Shaping a minibinder to a STAS domain-containing protein

The target is a STAS domain-containing protein from Campylobacterales, possibly just one domain of it.

Target sequence: MNLTIKKSNTQIQIIFIDDDRIDATNLKEIQSLLSPYVLEIQESELEELELDFASINFIDSSGLAMIINIYKKLLSKNQNLTIINSGTFIQEIFNVTKLDTFINLR

Starting minibinder, 72 residues: DFYSFFFISDQDIALLLQALISFLKKGKKFTEESVDEIIEDFKKAKLEATGDDNIEEGKEAYYSFLRFLASQ

The two are predicted to dock like this:
Amino acid sequence: MNLTIKKSNTQIQIIFIDDDRIDATNLKEIQSLLSPYVLEIQESELEELELDFASINFIDSSGLAMIINIYKKLLSKNQNLTIINSGTFIQEIFNVTKLDTFINLR
Amino acid sequence: DFYSFFFISDQDIALLLQALISFLKKGKKFTEESVDEIIEDFKKAKLEATGDDNIEEGKEAYYSFLRFLASQ
């Protein structure tokens, strides 16, 4: 797993590349990659962390819990978490679990 | 309610979601009536992961979180 980072006046965008899954097998690696940027946005006046799921085809319960944990950290700072470019499987898992009622999918 | 997940540990959130996803794989609808069955599956997952299925300390938070999601 690798990341491409794009920053603007309002957001940090994180683009997942080189792997198509977020699950128990790679979760620790992904958390280590994300941690500096989650800290950076929490210490900033930026409004939003945006996760680009264009390459992500699968997520399990551990991956979903990581997303919720990031959401909790951002909400405590009145910052938003948004997932973009998600495929149908990702959208369906968020829908059936009802997580899309508070995690923004665009 | 919506704030209940702040009182739930990261590990317990993962176990709750594991139980919810397992429940959904049975082809059942996720409703407020489902919450007791999902909690029983959560206790089983927690026993397997930690050796302890005692949920009394966090019980209100686990139920509130699942009921909130089910009501959406």

All structures and binding effects here are model predictions, so experiments could tell a different story.

The binder's first helix lays Phe2, Phe5 and Phe6 against a patch formed by target Tyr71, Lys72, Leu75 and Phe102. Its second helix runs Asp10, Ile13, Leu17, Leu20, Ile21 and Leu24 along a largely nonpolar target surface, from Asn69 and Ile68 past Leu64 and Leu99 to Ile93, Val96 and Thr97. Binder Phe30, Leu69 and Gln72 cover target Lys98, Thr101 and Phe102. Each variant is made from the baseline, the best design so far, and compared with it.

Variant 1. Binder Leu69 to Lys changes a fourth-helix residue that rests on target Lys98 and Phe102. As far as predicted binding goes, the swap is highly detrimental, and Leu69 stays. No reliable pose emerges, so the new contacts are unknown. A positive charge is probably unwelcome beside a lysine and an aromatic ring.

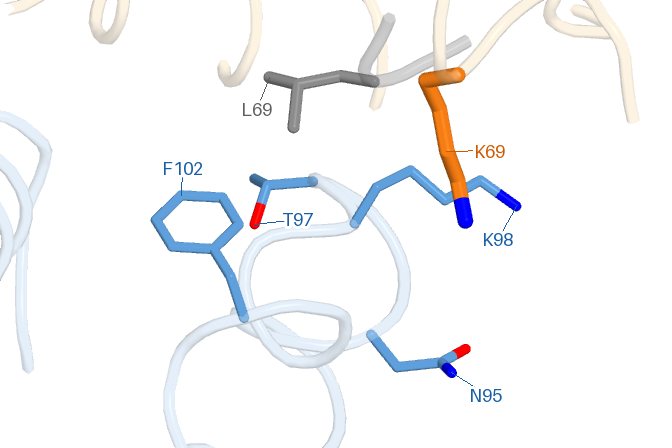
Leu69 to Lys, laid onto the earlier design's pose, with the old side chain gray, the new one orange, and target Asn95, Thr97, Lys98 and Phe102 blue. Each close-up shows one of several predicted models, with close polar atoms joined by dashes; the discussion ignores those that don't recur across predictions.

Variant 2. Binder Leu24 to Phe enlarges a second-helix residue that touches target Val96. This variant is predicted to bind much less tightly than the baseline and is dropped. The ring still meets Val96, while binder Leu69 loses target Phe102. A rigid, bulky group may fit poorly here and shift the neighboring packing.

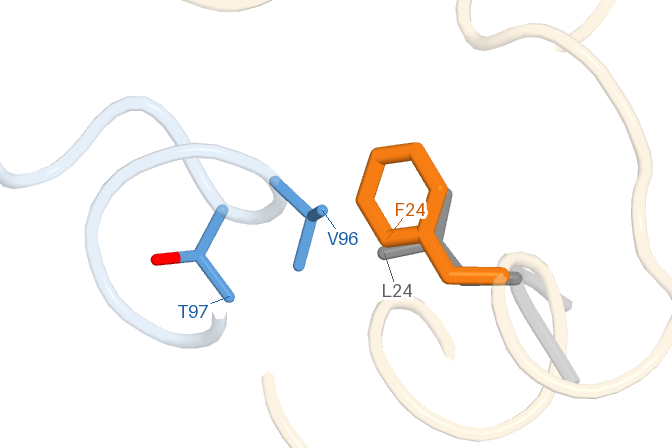
Leu24 to Phe, beside target Val96 and Thr97.

Variant 3. Binder Ile8 to Val shortens a loop residue whose backbone hydrogen-bonds to target Lys72. Predicted affinity goes down, so Ile8 stays. The hydrogen bond survives, and binder Phe68 even gains contact with target Phe102. These contacts do not explain the loss.

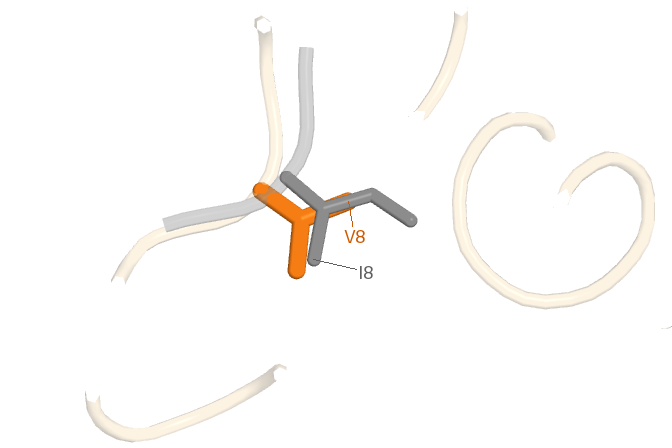
Ile8 to Val, with no target residue near enough to draw.

Variant 4. Binder Gln18 to Glu puts a negative charge on the second helix, where the glutamine only grazes target Ser61. The swap reads as a gain for predicted binding and enters the baseline. Glu18 also just brushes Ser61, while binder Leu17 loses target Ala65 and binder Leu69 loses target Phe102. The contacts offer no explanation, though longer-range electrostatics or an effect on the helix could contribute.

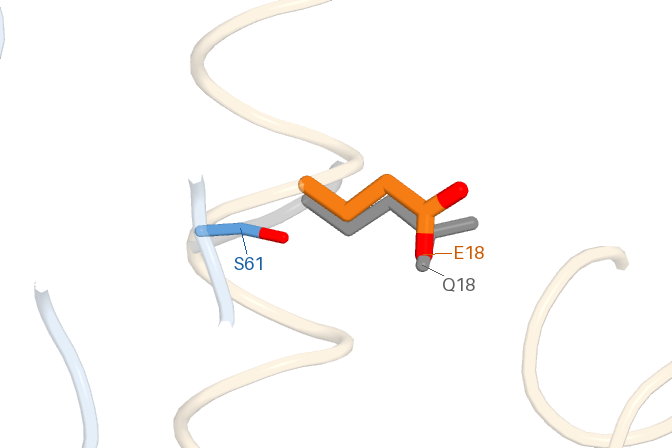
Gln18 to Glu, near target Ser61.

Variant 5. Binder Phe2 to Ile and Phe5 to Leu remove two rings from the first helix. In the baseline both touch target Tyr71 and Phe102, and Phe5 also holds target Lys72 through packing and a backbone hydrogen bond. For predicted binding the pair is beneficial, and both carry forward. Ile2 keeps its partners, while Leu5 trades Phe102 for target Ile68. Binder Asp10 gains a salt bridge to Lys72, and binder Leu17 reaches target Ala65 and Ile68. Smaller nonpolar side chains may let the helices settle better, though neither swap can be credited alone.

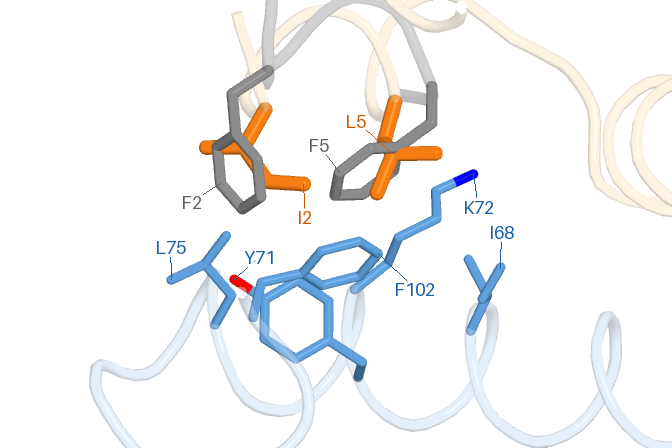
Phe2 to Ile and Phe5 to Leu, among target Ile68, Tyr71, Lys72, Leu75 and Phe102.

Variant 6. Binder Ile8 to Met places an unbranched side chain at the loop position that bonds to target Lys72. The variant is expected to bind about as tightly as the baseline, which stands. The hydrogen bond persists, as suits an interaction made by the backbone.

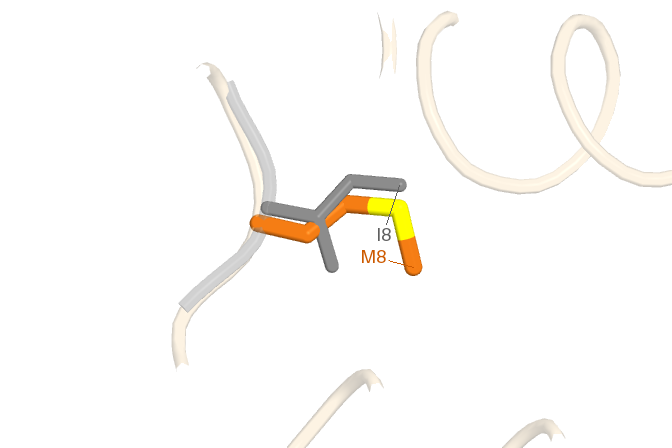
Ile8 to Met, with no target residue within drawing range.

Variant 7. Binder Ile2 to Tyr comes with Phe6 to Glu. Ile2 touches target Tyr71 and Phe102, and Phe6 lies across target Lys72, Leu75 and Ser76. Computed affinity falls sharply, and neither swap is kept. Tyr2 adds Leu75 to the existing contacts, but Glu6 finds no lasting partner, despite the nearby lysine. Losing the Phe6 packing is a plausible cause, although the tyrosine may share the blame.

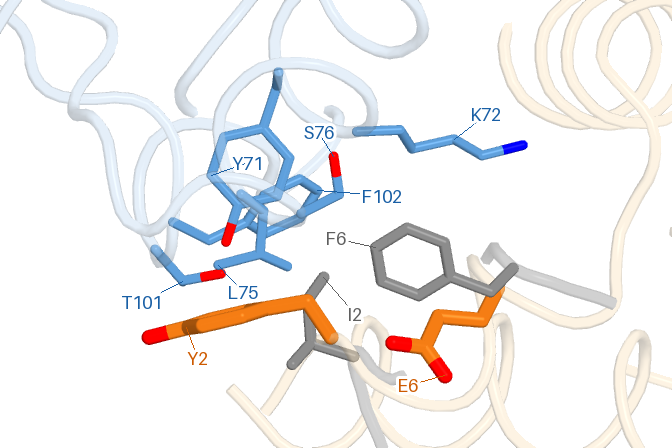
Ile2 to Tyr and Phe6 to Glu, with target Tyr71, Lys72, Leu75, Ser76 and Phe102.

Variant 8. Binder Leu5 to Trp is paired with Gln72 to Glu. Leu5 sits against target Ile68, Tyr71 and Lys72, and the terminal Gln72 against target Thr101. The pair amounts to a large loss for predicted binding and is discarded. Glu72 retains Thr101. Trp5 touches target Lys72 and Phe102 but gives up Ile68, Tyr71 and the backbone bond to Lys72, which binder Phe6 now makes. Binder Ile2 and Tyr3 also lose their packing. The large indole may displace the first helix, though its effect is not isolated.

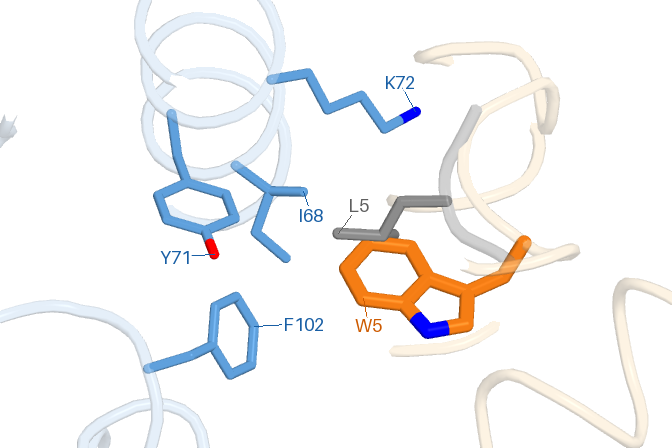
Leu5 to Trp, among target Ile68, Tyr71, Lys72 and Phe102.

Variant 9. Binder Ile2 to Met lengthens the side chain facing target Tyr71 and Phe102. In terms of modelled binding the swap is neutral, and Ile2 stays. Met2 keeps both partners and reaches target Leu75, just as binder Tyr3 loses it. The two changes may simply cancel.

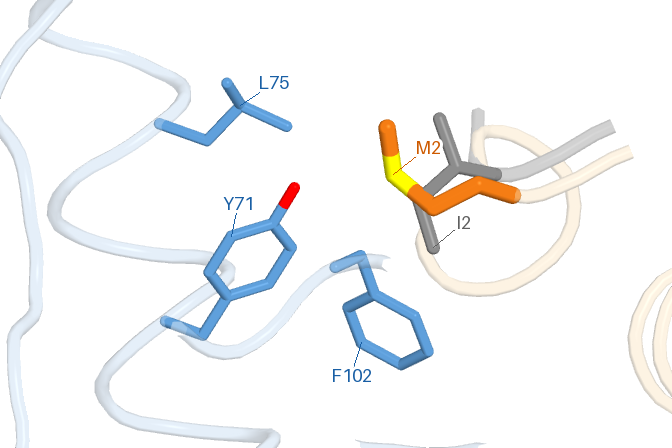
Ile2 to Met, beside target Tyr71, Leu75 and Phe102.

Variant 10. Binder Phe30 to Leu shrinks a loop residue that leans on target Lys98. The variant is predicted to hold the target about as well as the baseline and is not adopted. Leu30 only skims target Thr97 and Lys98. Binder Gln72 picks up Lys98, while binder Leu69 loses a contact it had regained with target Phe102. The ring at position 30 seems to contribute little.

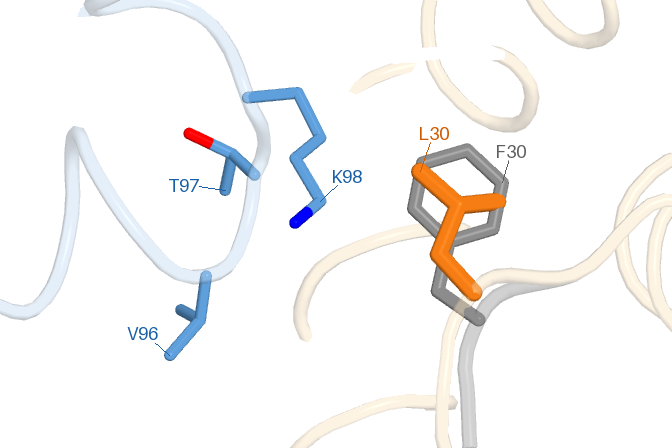
Phe30 to Leu, near target Val96, Thr97 and Lys98.

Variant 11. Binder Ala14 to Asn adds an amide where the second helix scarcely reaches target Ser61 and Ala65. Predicted affinity stays flat, and Ala14 remains. Asn14 hydrogen-bonds to Ser61 and lies against target Ser62 and Ala65. These new contacts may only repay the cost of stripping water from the polar groups.

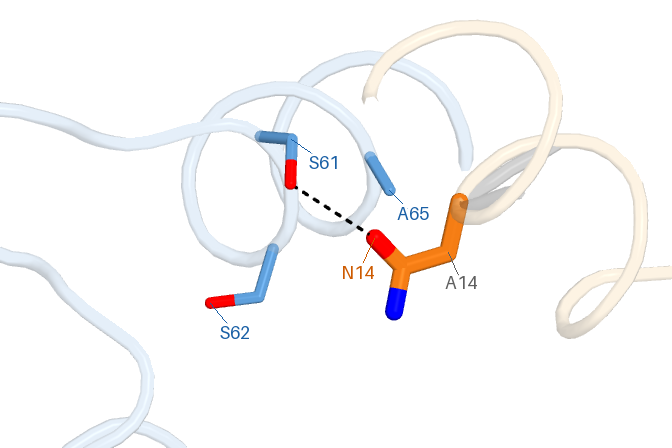
Ala14 to Asn, facing target Ser61, Ser62 and Ala65.

Variant 12. Binder Leu24 to Arg puts a long, charged side chain where the baseline touches target Val96 and Thr97. This counts as a gain for computed binding and becomes the baseline. Arg24 still rests on Val96 and now hydrogen-bonds to its backbone, while binder Ile21 takes up Thr97. The new bond plausibly drives the gain, which comes even though binder Asp10 loses its salt bridge and binder Leu17 leaves target Ala65 and Ile68. Arginine suits such a site because its stem can pack while its tip donates to a carbonyl.

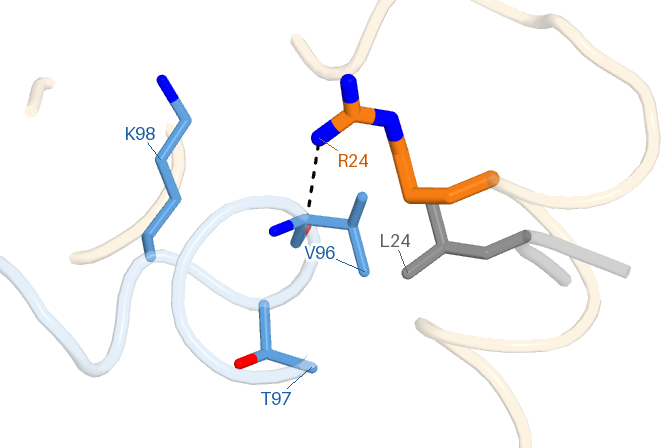
Leu24 to Arg, beside target Val96, Thr97 and Lys98.

Variant 13. Binder Asp1 to Ser removes a negative charge from the first residue, which has no stable contact with the target. For predicted binding the swap is neutral, and Asp1 stays. Ser1 is equally detached, which probably explains the indifference.

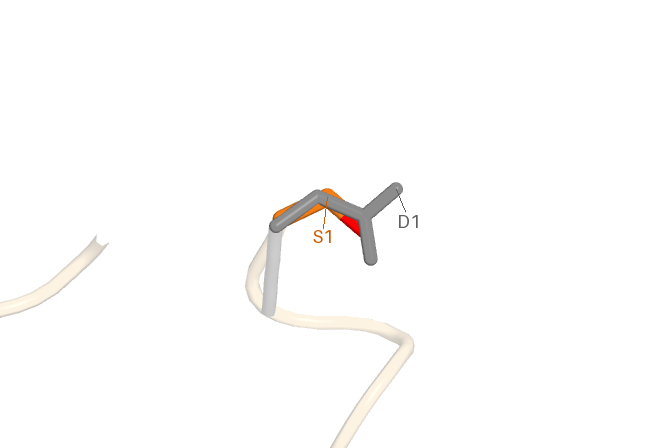
Asp1 to Ser, with no target residue close enough to show.

Variant 14. Binder Ile8 to Val is combined with Leu20 to Phe. Ile8 bonds through its backbone to target Lys72, and Leu20, in the second helix, covers target Thr97. The variant is expected to bind far less tightly than the baseline and is dropped. Val8 loses the hydrogen bond, while Phe20 spans target Thr97 and Lys98. Binder Leu5 and Leu17 lose target Tyr71 and Leu99, respectively. The ring may wedge the surfaces apart, but valine was already unfavorable alone, so the blame cannot be cleanly divided.

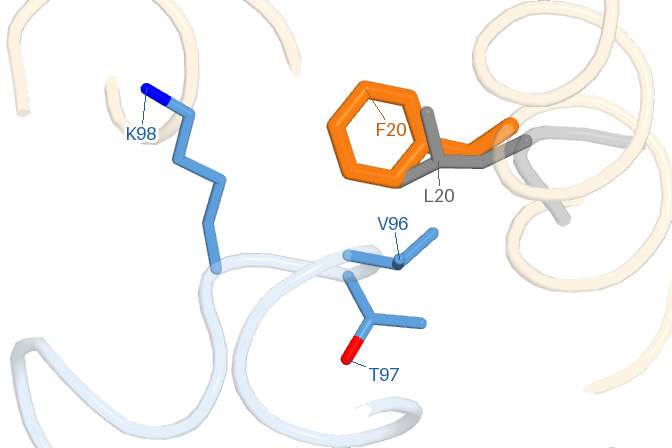
Leu20 to Phe, against target Val96, Thr97 and Lys98.

Variant 15. Binder Arg24 to Ile replaces the residue that both touches target Val96 and bonds to its backbone. Modelled affinity drops, so Arg24 stays. Ile24 contacts target Val96 and Thr97, but its side chain cannot donate a hydrogen bond. Several other contacts shift, including a return of the salt bridge from binder Asp10 to target Lys72, apparently without making up for the missing bond.

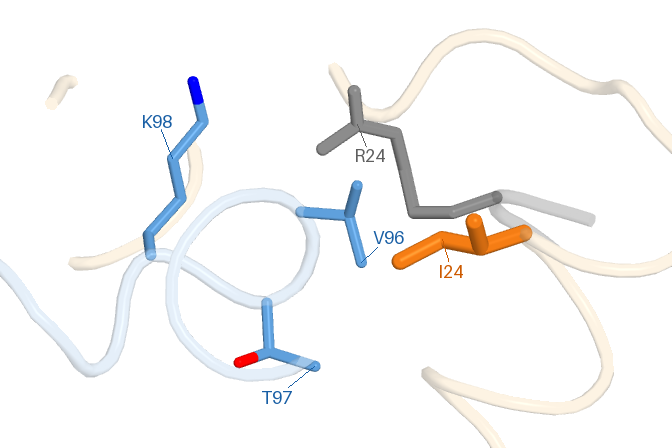
Arg24 to Ile, beside target Val96, Thr97 and Lys98.

Variant 16. Binder Arg24 to Met offers a flexible, uncharged chain at the same contact with target Val96. The swap is a loss for predicted binding and is set aside. Met24 hardly reaches Val96, although the binder's Asp10 salt bridge again returns. This suggests that arginine's polar tip matters more than flexibility alone.

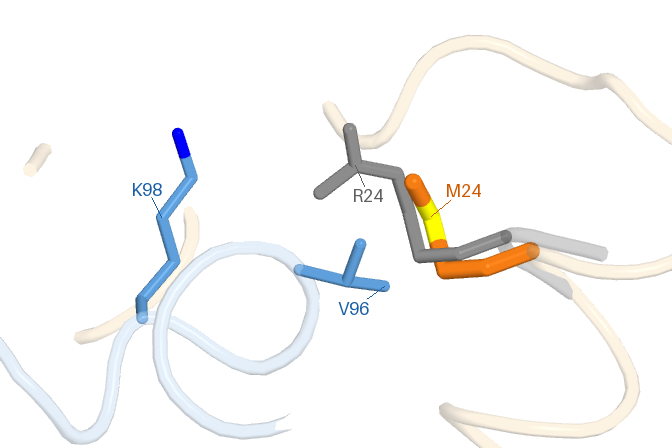
Arg24 to Met, near target Val96 and Lys98.

Variant 17. Binder Phe30 to Leu recurs, now with Arg24 present and the ring still lying on target Lys98. As far as computed binding goes, it is neutral, and Phe30 stays. Leu30 makes only a glancing contact with Lys98, again suggesting that close packing here is dispensable.

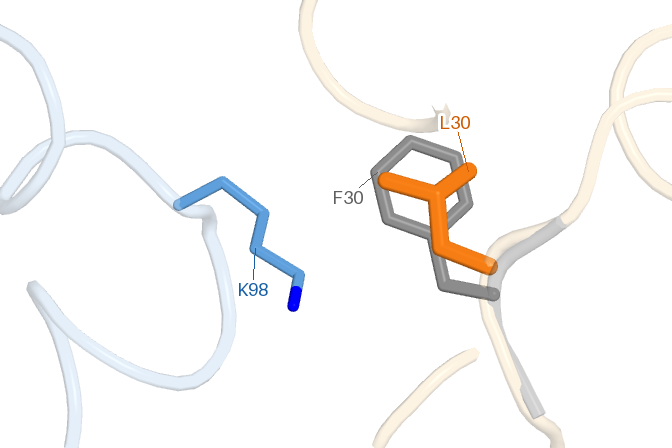
Phe30 to Leu, beside target Lys98.

Variant 18. Binder Leu69 to Thr puts a shorter, more polar residue where leucine meets target Lys98 and Phe102. The variant is predicted to bind much more weakly than the baseline and is rejected. Thr69 keeps only Lys98. Binder Leu5 gains Phe102 but leaves target Tyr71 and Lys72, and binder Ile2 also loses Tyr71. Since Leu69 can lose its Phe102 contact harmlessly, as in variant 10, its nonpolar bulk may matter chiefly for supporting the surrounding helices.

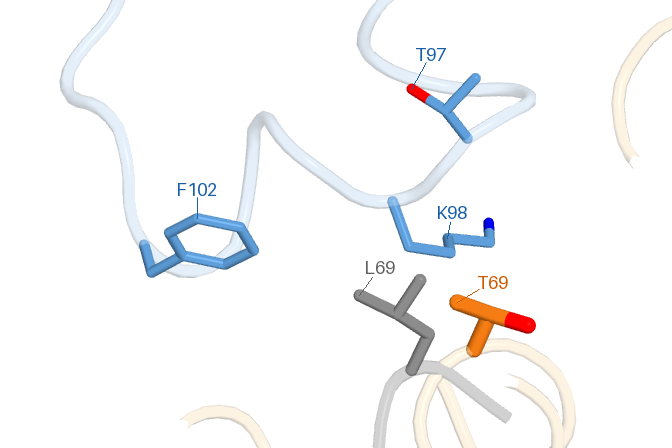
Leu69 to Thr, with target Thr97, Lys98 and Phe102.

Variant 19. Binder Ile8 to Met returns on the Arg24 baseline, where the loop backbone still bonds to target Lys72. Predicted affinity holds level, and Ile8 stays. Met8 preserves the bond, and binder Phe65 gains target Phe102 with no evident benefit. Methionine seems to support this loop about as well as isoleucine.

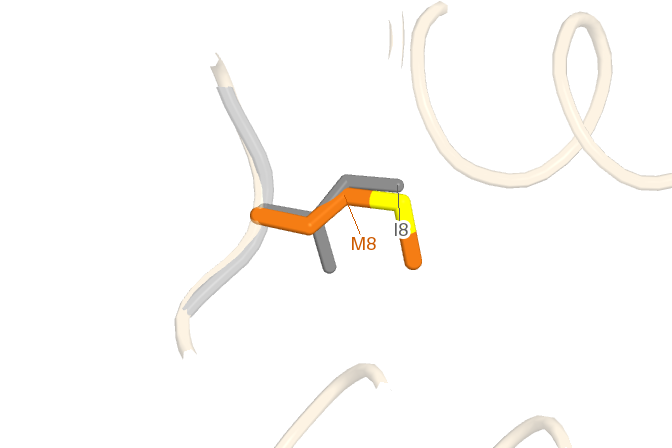
Ile8 to Met, with no target residue near enough to appear.

The best design is variant 12, which carries Phe2 to Ile, Phe5 to Leu, Gln18 to Glu and Leu24 to Arg. It is predicted to bind far better than the starting design, and its interface is modelled with confidence.

Final sequence: DIYSLFFISDQDIALLLEALISFRKKGKKFTEESVDEIIEDFKKAKLEATGDDNIEEGKEAYYSFLRFLASQ

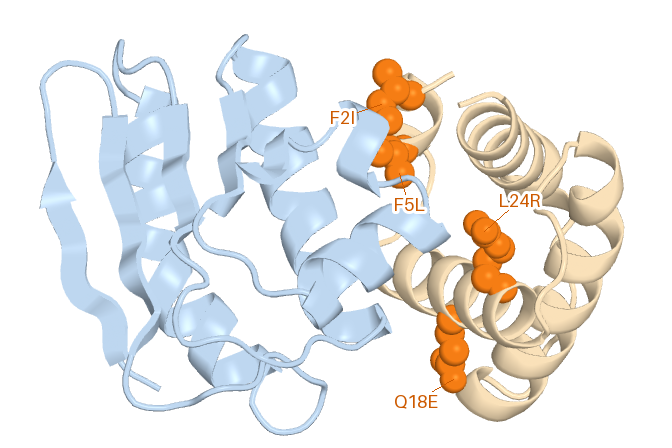
The whole final complex, with the target pale blue, the binder pale orange and the side chains that differ from the start as orange spheres.

The predictions favor a binder that meets this target with mostly medium-sized nonpolar side chains. Around target Ile68, Tyr71 and Phe102, that means Ile or Met at binder position 2 and Leu at 5, alongside Phe6 on target Lys72 and Leu75. Binder Ile13, Leu17, Leu20 and Ile21 carry the second helix's packing, although none is varied alone. Binder position 69 favors leucine, with Lys and Thr both strongly disfavored.

Among polar features, the predictions favor Arg at binder position 24, bonding to the backbone of target Val96, and Glu at 18, for reasons the contacts leave open. The best design also keeps backbone bonds from binder positions 5 and 8 to target Lys72, and a hydrogen bond from binder Asp10 to target Asn69. Binder position 8 accepts Ile or Met but fares worse with Val, while positions 1, 14 and 30 tolerate the swaps tried.

The predictions argue against Phe at binder position 24 and, less certainly because they come in pairs, against Tyr at 2, Trp at 5, Glu at 6 and Phe at 20. An added contact or salt bridge does not by itself raise predicted affinity, so each swap is best judged by what happens across the whole interface.